The target is the molybdopterin synthase sulfur carrier subunit from Alphaproteobacteria.

Target sequence: MKLLYFAWVREKIGQTEENLPLPEGVSTVGGLISWLRARSPGHAAAFADPRLIRCAIGQEFAGLDTPLAGAAEVAFFPPVTGG

Starting nanobody, numbered sequentially along the chain: QVQLQESGGGLVQPGSSLRLSCAASGFTGDEIVDHWVRQAPGKGPEWVSIIFGFLGMTNYATSVKGRFSISRDNPSKTLYLQMNSLRPEDSAVYYCARDDLELISPEDDGTRAQYRGQGTQVTVSS

Computed backbone of the complex, before any changes:
Amino acid sequence: MKLLYFAWVREKIGQTEENLPLPEGVSTVGGLISWLRARSPGHAAAFADPRLIRCAIGQEFAGLDTPLAGAAEVAFFPPVTGG
Amino acid sequence: QVQLQESGGGLVQPGSSLRLSCAASGFTGDEIVDHWVRQAPGKGPEWVSIIFGFLGMTNYATSVKGRFSISRDNPSKTLYLQMNSLRPEDSAVYYCARDDLELISPEDDGTRAQYRGQGTQVTVSS
């Protein structure tokens, strides 16, 4: 599974992307965010307030309850005007 | 300097189609988000559609979903709005707008349109 980080999310984490297997016990976007928060101080800072994070799976917007099963890519980015 | 210029508006009958274009110049960023906003006389601005060029992701206001289609030619960075099955309530000045995600602060809990064009008039009338 490929994780993509954009804008200030990328800057806080210090990486543009990561390739990770789906962690055990993680099945949703919200679960993945919680798992990622423990990965480094940068991850903790980037994901501190999920209200400031937008997610996409396979080019579709995803909420915290969205299942990760079969996902090849998950993108994380800031909120945008009009959206 | 950054410039956005809309074109393609006009006077049409209900049920007709129009395609709006937005020519963009002066932009150099890689993480660009484009959108269309419209404003009818005596009303506030209404968001219409958004496209994340770098993700290929789109979304639409409920009032236009299924009728309008946003697209972008990535080499030219030209933005389009295909409007089908037009209704009198779609009459408005249509603006394209652009945000560079690299300019969004982590302290912002929302977004702002950093650039907007001059608008193109769409009138749907029998």

All structures and binding effects here are predictions from computer-built interfaces, not measurements.

## Trial 1: positions 55 and 106

Changing binder leucine 55 to aspartate and proline 106 to serine is predicted to be detrimental to binding relative to the parent sequence, meaning the best design so far. In the parent, Leu55 in CDR2 rests against target Phe6, Ala75 and Phe77, while Pro106 in CDR3 meets target Trp8 and Lys12. The variant cannot be placed reliably on the target. Burying a charge among nonpolar groups is a plausible cost, but either edit could be responsible. Neither is kept.

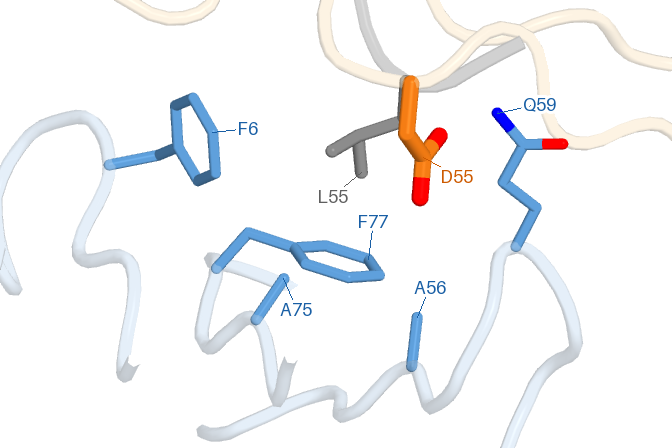
Leucine 55 to aspartate, laid onto the parent's pose, with the old side chain gray, the new one orange, and target residues including Phe6, Ala75 and Phe77 blue. In every panel, a dashed line is a polar contact in that particular model; the text follows the consensus of the predictions, so the two can differ.

## Trial 2: positions 31 and 99

There is reason to expect that glutamate 31 to glutamine with aspartate 99 to asparagine makes binding neither stronger nor weaker. In CDR1, Gln31 loses glutamate's salt bridge to target Arg10 but still contacts target Phe6 and hydrogen-bonds to the target's Ala7 backbone. Binder position 99 gives up only a glancing contact with target Thr81. Both charges seem dispensable, and the parent sequence stays.

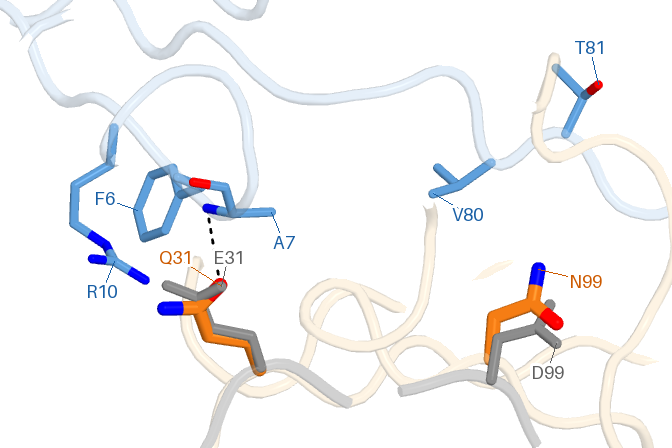
Glutamate 31 to glutamine and aspartate 99 to asparagine, with target Phe6, Ala7, Arg10 and Thr81.

## Trial 3: positions 55 and 109

The sequence containing leucine 55 to tryptophan and aspartate 109 to tyrosine is predicted to bind about as tightly as before. Trp55 keeps target Phe6 and Ala75, trades target Phe77 for Leu4 and Ala56, and hydrogen-bonds to target Glu73. Binder Tyr109 reaches target Leu52. Losses elsewhere may cancel these gains: binder Phe52, Met57 and Glu102 part from target Val80, Phe77 and Arg10, respectively. The edits are dropped.

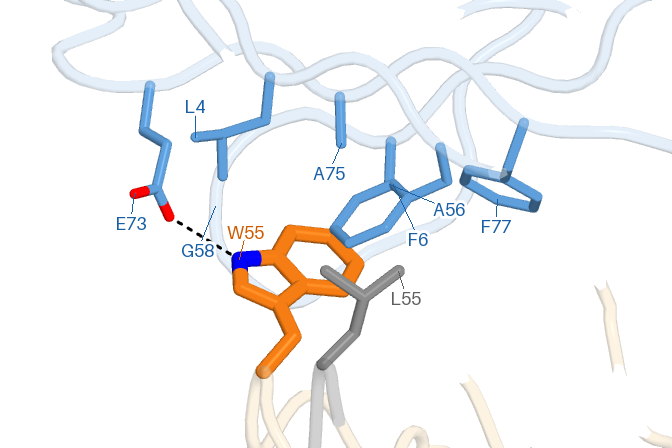
Leucine 55 to tryptophan, with target Leu4, Phe6, Glu73 and Phe77.

## Trial 4: positions 33 and 110

With valine 33 to isoleucine and glycine 110 to leucine, the binder is predicted to bind less avidly. Binder Val33 and Gly110 only graze Val80 and Pro79, respectively, in the target's C-terminal tail. There may be little room for larger side chains, but no dependable structure shows this. The parent sequence stands.

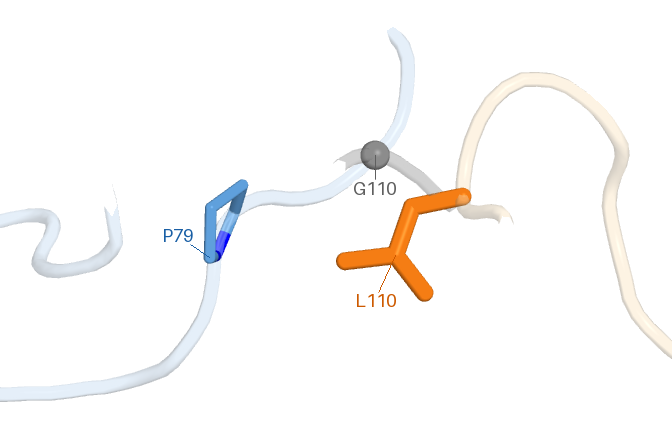
Glycine 110 to leucine, with target Pro79.

## Trial 5: position 31

The glutamate 31 to glutamine variant's engagement with the target is expected to remain steady. Gln31 still meets target Phe6, but here loses both the salt bridge to target Arg10 and the hydrogen bond to target Ala7. These polar links may add little, or a new contact between binder Leu101 and target Pro78 may compensate. Glutamate is retained.

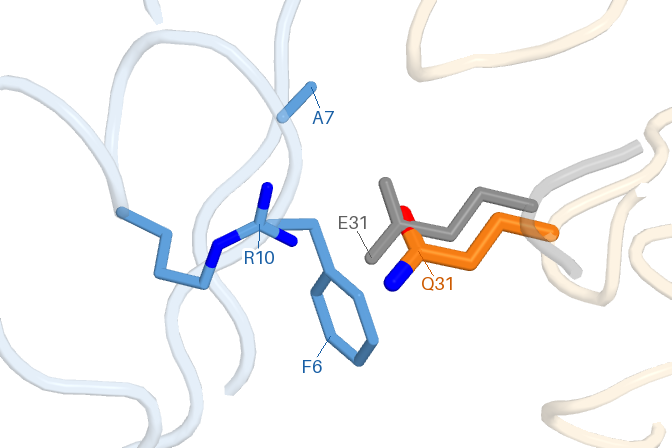
Glutamate 31 to glutamine, with target Phe6, Ala7 and Arg10.

## Trial 6: positions 50 and 56

As modelled, isoleucine 50 to serine with glycine 56 to glutamine likely leaves complex formation unaffected. Ser50 no longer reaches target Val80, while the backbone of Gln56 hydrogen-bonds to target Gln59. Binder Phe52 shifts from target Phe61 and Val80 to Phe6, and binder Met57 leaves target Phe77. CDR2 appears able to rearrange at little net cost. Neither edit carries forward.

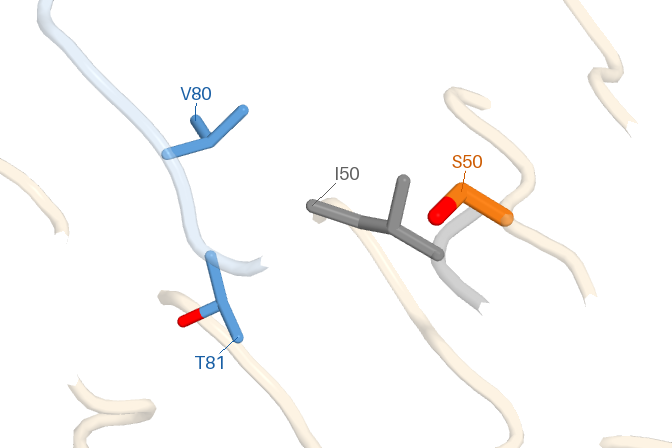
Isoleucine 50 to serine, with target Val80 and Thr81.

## Trial 7: positions 33 and 111

Valine 33 to tryptophan with threonine 111 to valine is expected to be detrimental to binding. The original residues brush target Val80 and Thr81, respectively, and the variant's placement is uncertain. Added bulk at position 33 may crowd the target's tail, although losing the threonine hydroxyl could also matter. Both edits are set aside.

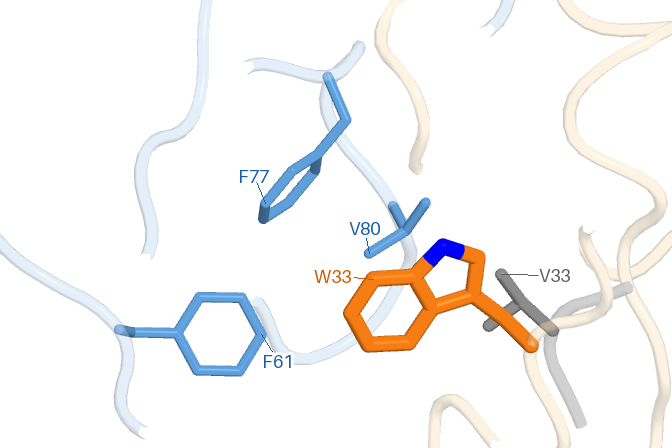
Valine 33 to tryptophan, with target Phe61, Phe77 and Val80.

## Trial 8: positions 55 and 57

There is reason to expect that leucine 55 to glutamine with methionine 57 to phenylalanine weakens binding. Binder Met57 lies across target Ala56, Gln59, Glu60, Phe61 and Phe77, beside the nonpolar patch covered by binder Leu55. A polar amide may suit that patch poorly, or a rigid ring may not fit where flexible methionine does. No trustworthy complex emerges to distinguish these explanations, and the parent sequence stays.

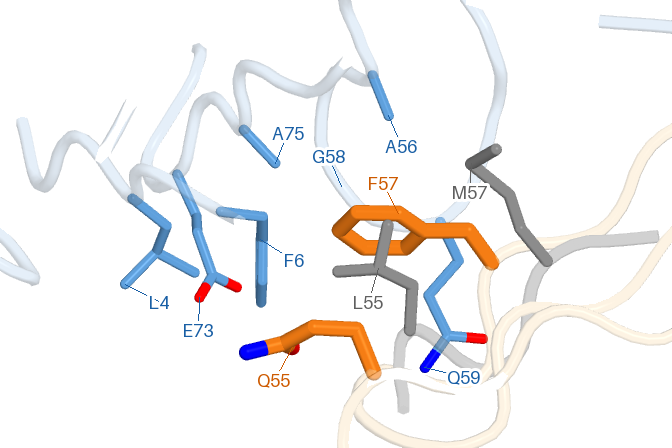
Leucine 55 to glutamine and methionine 57 to phenylalanine, with target Phe6, Ala56, Gln59 and Ala75.

## Trial 9: positions 52 and 113

The sequence containing phenylalanine 52 to methionine and alanine 113 to phenylalanine is predicted to bind more tightly. Met52 keeps target Phe61 and Phe77 but releases Val80. In CDR3, Phe113 lies against target Thr81, where alanine made a backbone hydrogen bond. Binder Leu101 also gains target Pro78, while binder Met57 loses target Phe77. Better packing around the tail may explain the gain, though neither edit is isolated. This becomes the parent sequence.

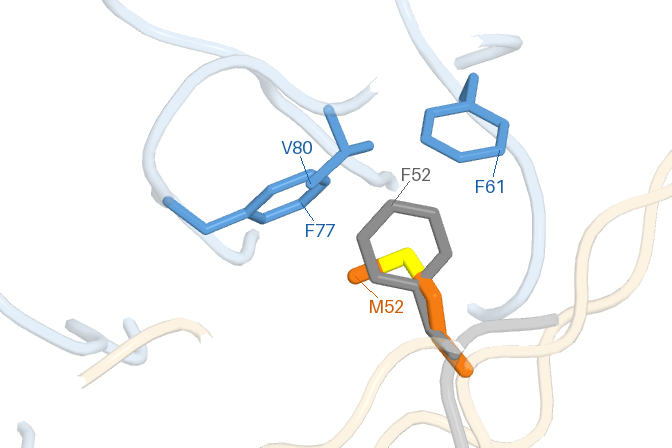
Phenylalanine 52 to methionine, with target Phe61, Phe77 and Val80.

## Trial 10: position 57

With methionine 57 to leucine, the binder is expected to bind more avidly. Leucine touches the same target residues, Ala56, Gln59, Glu60 and Phe61, so its own contacts do not explain the gain. Nearby, binder Asn59 gains a hydrogen bond to the backbone of target Gly82, perhaps because CDR2 settles differently. The edit is kept.

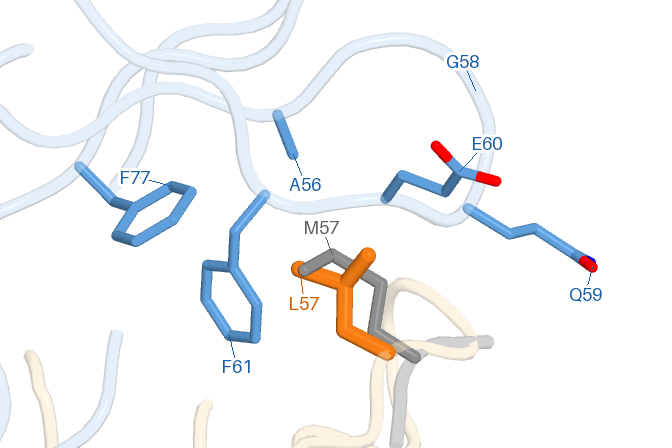
Methionine 57 to leucine, with target Ala56, Gln59, Glu60 and Phe61.

## Trial 11: positions 57 and 102

After leucine 57 to valine and glutamate 102 to leucine, predicted engagement with the target intensifies. The smaller Val57 keeps target Gln59, Glu60 and Phe61 but loses Ala56. In CDR3, Leu102 replaces a salt bridge to target Arg10 with packing against target Ala7. Charged groups must shed water to pair, so a nonpolar contact could be worth more here, although valine may also contribute. Both edits enter the parent sequence.

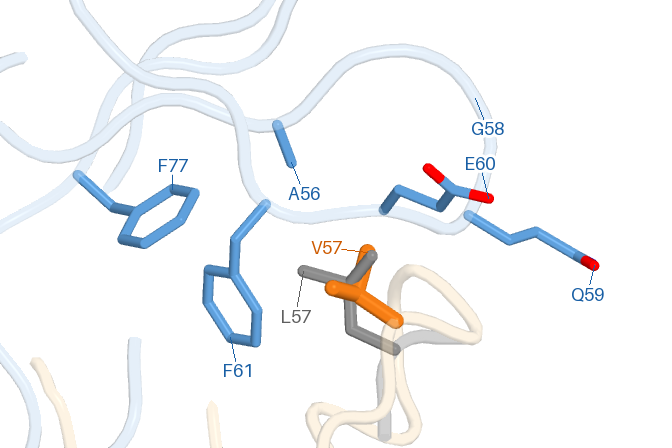
Leucine 57 to valine, with target Ala56, Gln59, Glu60 and Phe61.

## Trial 12: positions 55 and 101

Leucine 55 to tryptophan with leucine 101 to isoleucine is predicted to strongly disfavor complex formation. Trp55 gains target Leu4, Ala56 and Gly58 but loses Phe77 and, unlike in trial 3, Phe6. Ile101 leaves target Pro78, binder Glu31 loses its hydrogen bond to target Ala7, and binder Pro106 slips off target Lys12. Since tryptophan is tolerated in trial 3, the damage may reflect its changed surroundings or the isoleucine. Neither edit is kept.

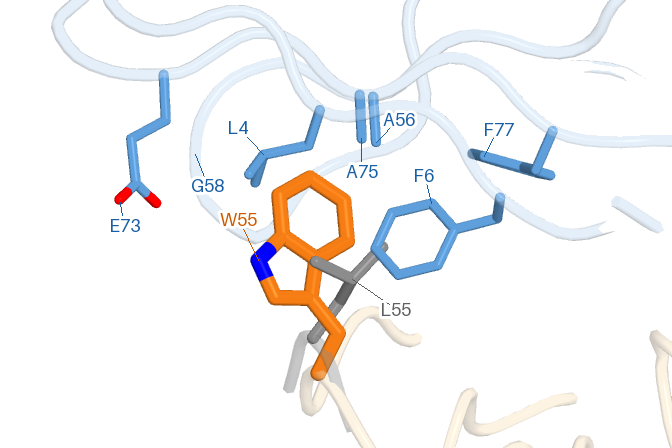
Leucine 55 to tryptophan, with target Leu4, Phe6, Gly58 and Phe77.

## Trial 13: positions 108 and 109

Aspartate 108 to methionine with aspartate 109 to glutamate is expected to be beneficial for binding. Both new side chains only skim target Leu52 and Pro79, with Glu109 also near target Arg54, so the effect may be indirect. Binder Thr111 now packs against target Val80 and takes over hydrogen bonding to target Thr81 from binder Gly110, suggesting that CDR3 sits better along the tail. Both edits carry forward.

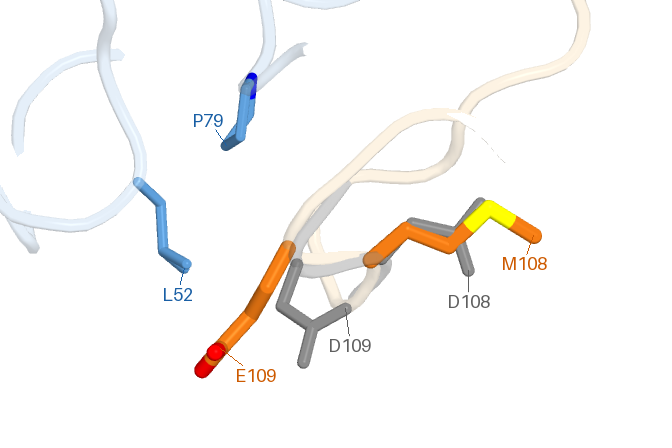
Aspartate 108 to methionine and aspartate 109 to glutamate, with target Leu52 and Pro79.

## Trial 14: positions 105 and 106

There is reason to expect that serine 105 to asparagine with proline 106 to glycine makes binding much weaker. Binder Ser105 scarcely reaches target Trp8, whereas Pro106 sits against the target's helical Trp8 and Lys12. Glycine removes that ring and loosens the backbone, a plausible cost, but the variant has no reliable placement and asparagine could share the blame. The parent sequence stands.

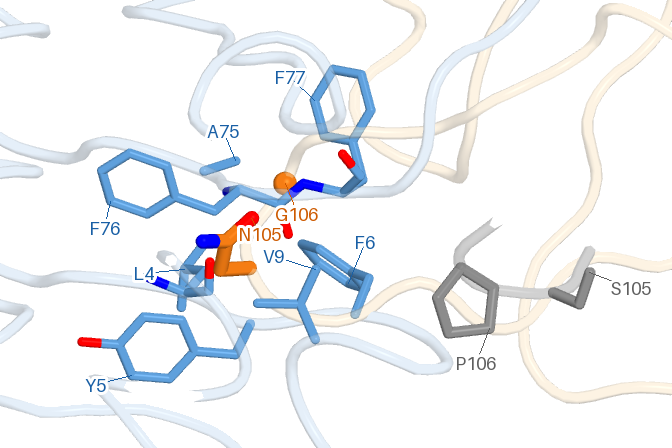
Serine 105 to asparagine and proline 106 to glycine, laid onto the parent's pose, with target Phe6, Val9 and Phe77.

## Trial 15: positions 102 and 105

The sequence containing leucine 102 to histidine and serine 105 to glycine is predicted to bind more loosely. His102 swaps packing against target Ala7 for a hydrogen bond to target Arg10, while Gly105 stays at the fringe of target Trp8. As in trial 11, this fits a nonpolar preference at position 102, though glycine's flexibility may also hurt. Both edits are dropped.

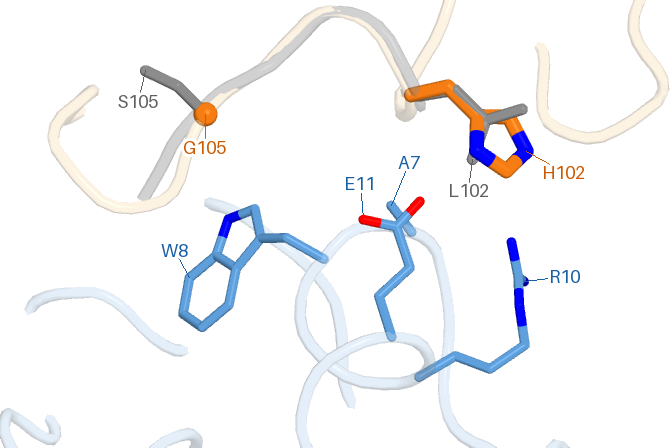
Leucine 102 to histidine and serine 105 to glycine, with target Ala7, Trp8 and Arg10.

## Trial 16: position 59

With asparagine 59 to methionine, the binder is predicted to bind far less avidly. Methionine still touches target Phe61 but cannot donate asparagine's hydrogen bond to the target's Gly82 backbone. Because this edit comes alone, it suggests that the amide helps anchor the tail. Asparagine is retained.

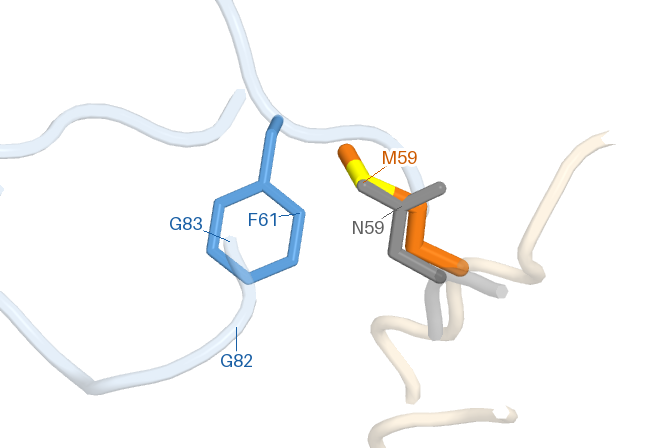
Asparagine 59 to methionine, with target Phe61, Gly82 and Gly83.

## The resulting design

The best design combines Met52, Val57, Leu102, Met108, Glu109 and Phe113, and is predicted to bind far better than the start.

Final sequence: QVQLQESGGGLVQPGSSLRLSCAASGFTGDEIVDHWVRQAPGKGPEWVSIIMGFLGVTNYATSVKGRFSISRDNPSKTLYLQMNSLRPEDSAVYYCARDDLLLISPEMEGTRFQYRGQGTQVTVSS

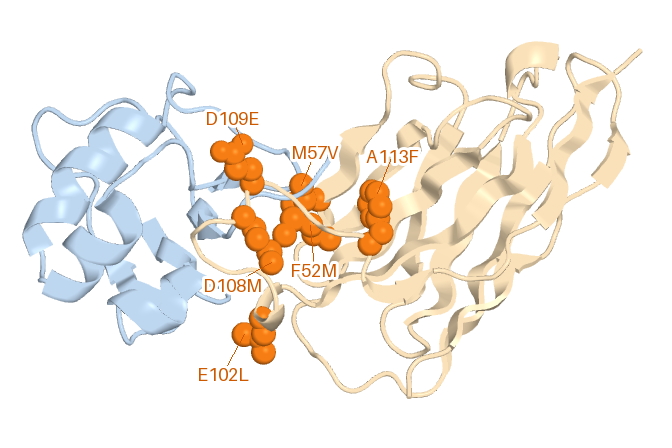
The whole final complex, with the target pale blue, the binder pale orange and side chains that differ from the start as orange spheres.

The predictions favor moderately sized nonpolar side chains at binder positions 52, 55 and 57, covering the target's strands around Phe6, Phe61 and Phe77. Near the target's helix, they favor binder Leu102 against target Ala7 and a rigid Pro106 against target Trp8 and Lys12. Along the target's tail, they favor hydrogen bonds from binder Asn59 and Thr111, with aromatic packing from binder His35, Trp47 and Phe113. Salt bridges to target Arg10 appear optional.

The clearest thing to avoid in the binder is trading the Asn59 amide for a nonpolar side chain. Paired edits also argue, less directly, against polar residues at position 55, extra bulk at position 33 and replacing Pro106.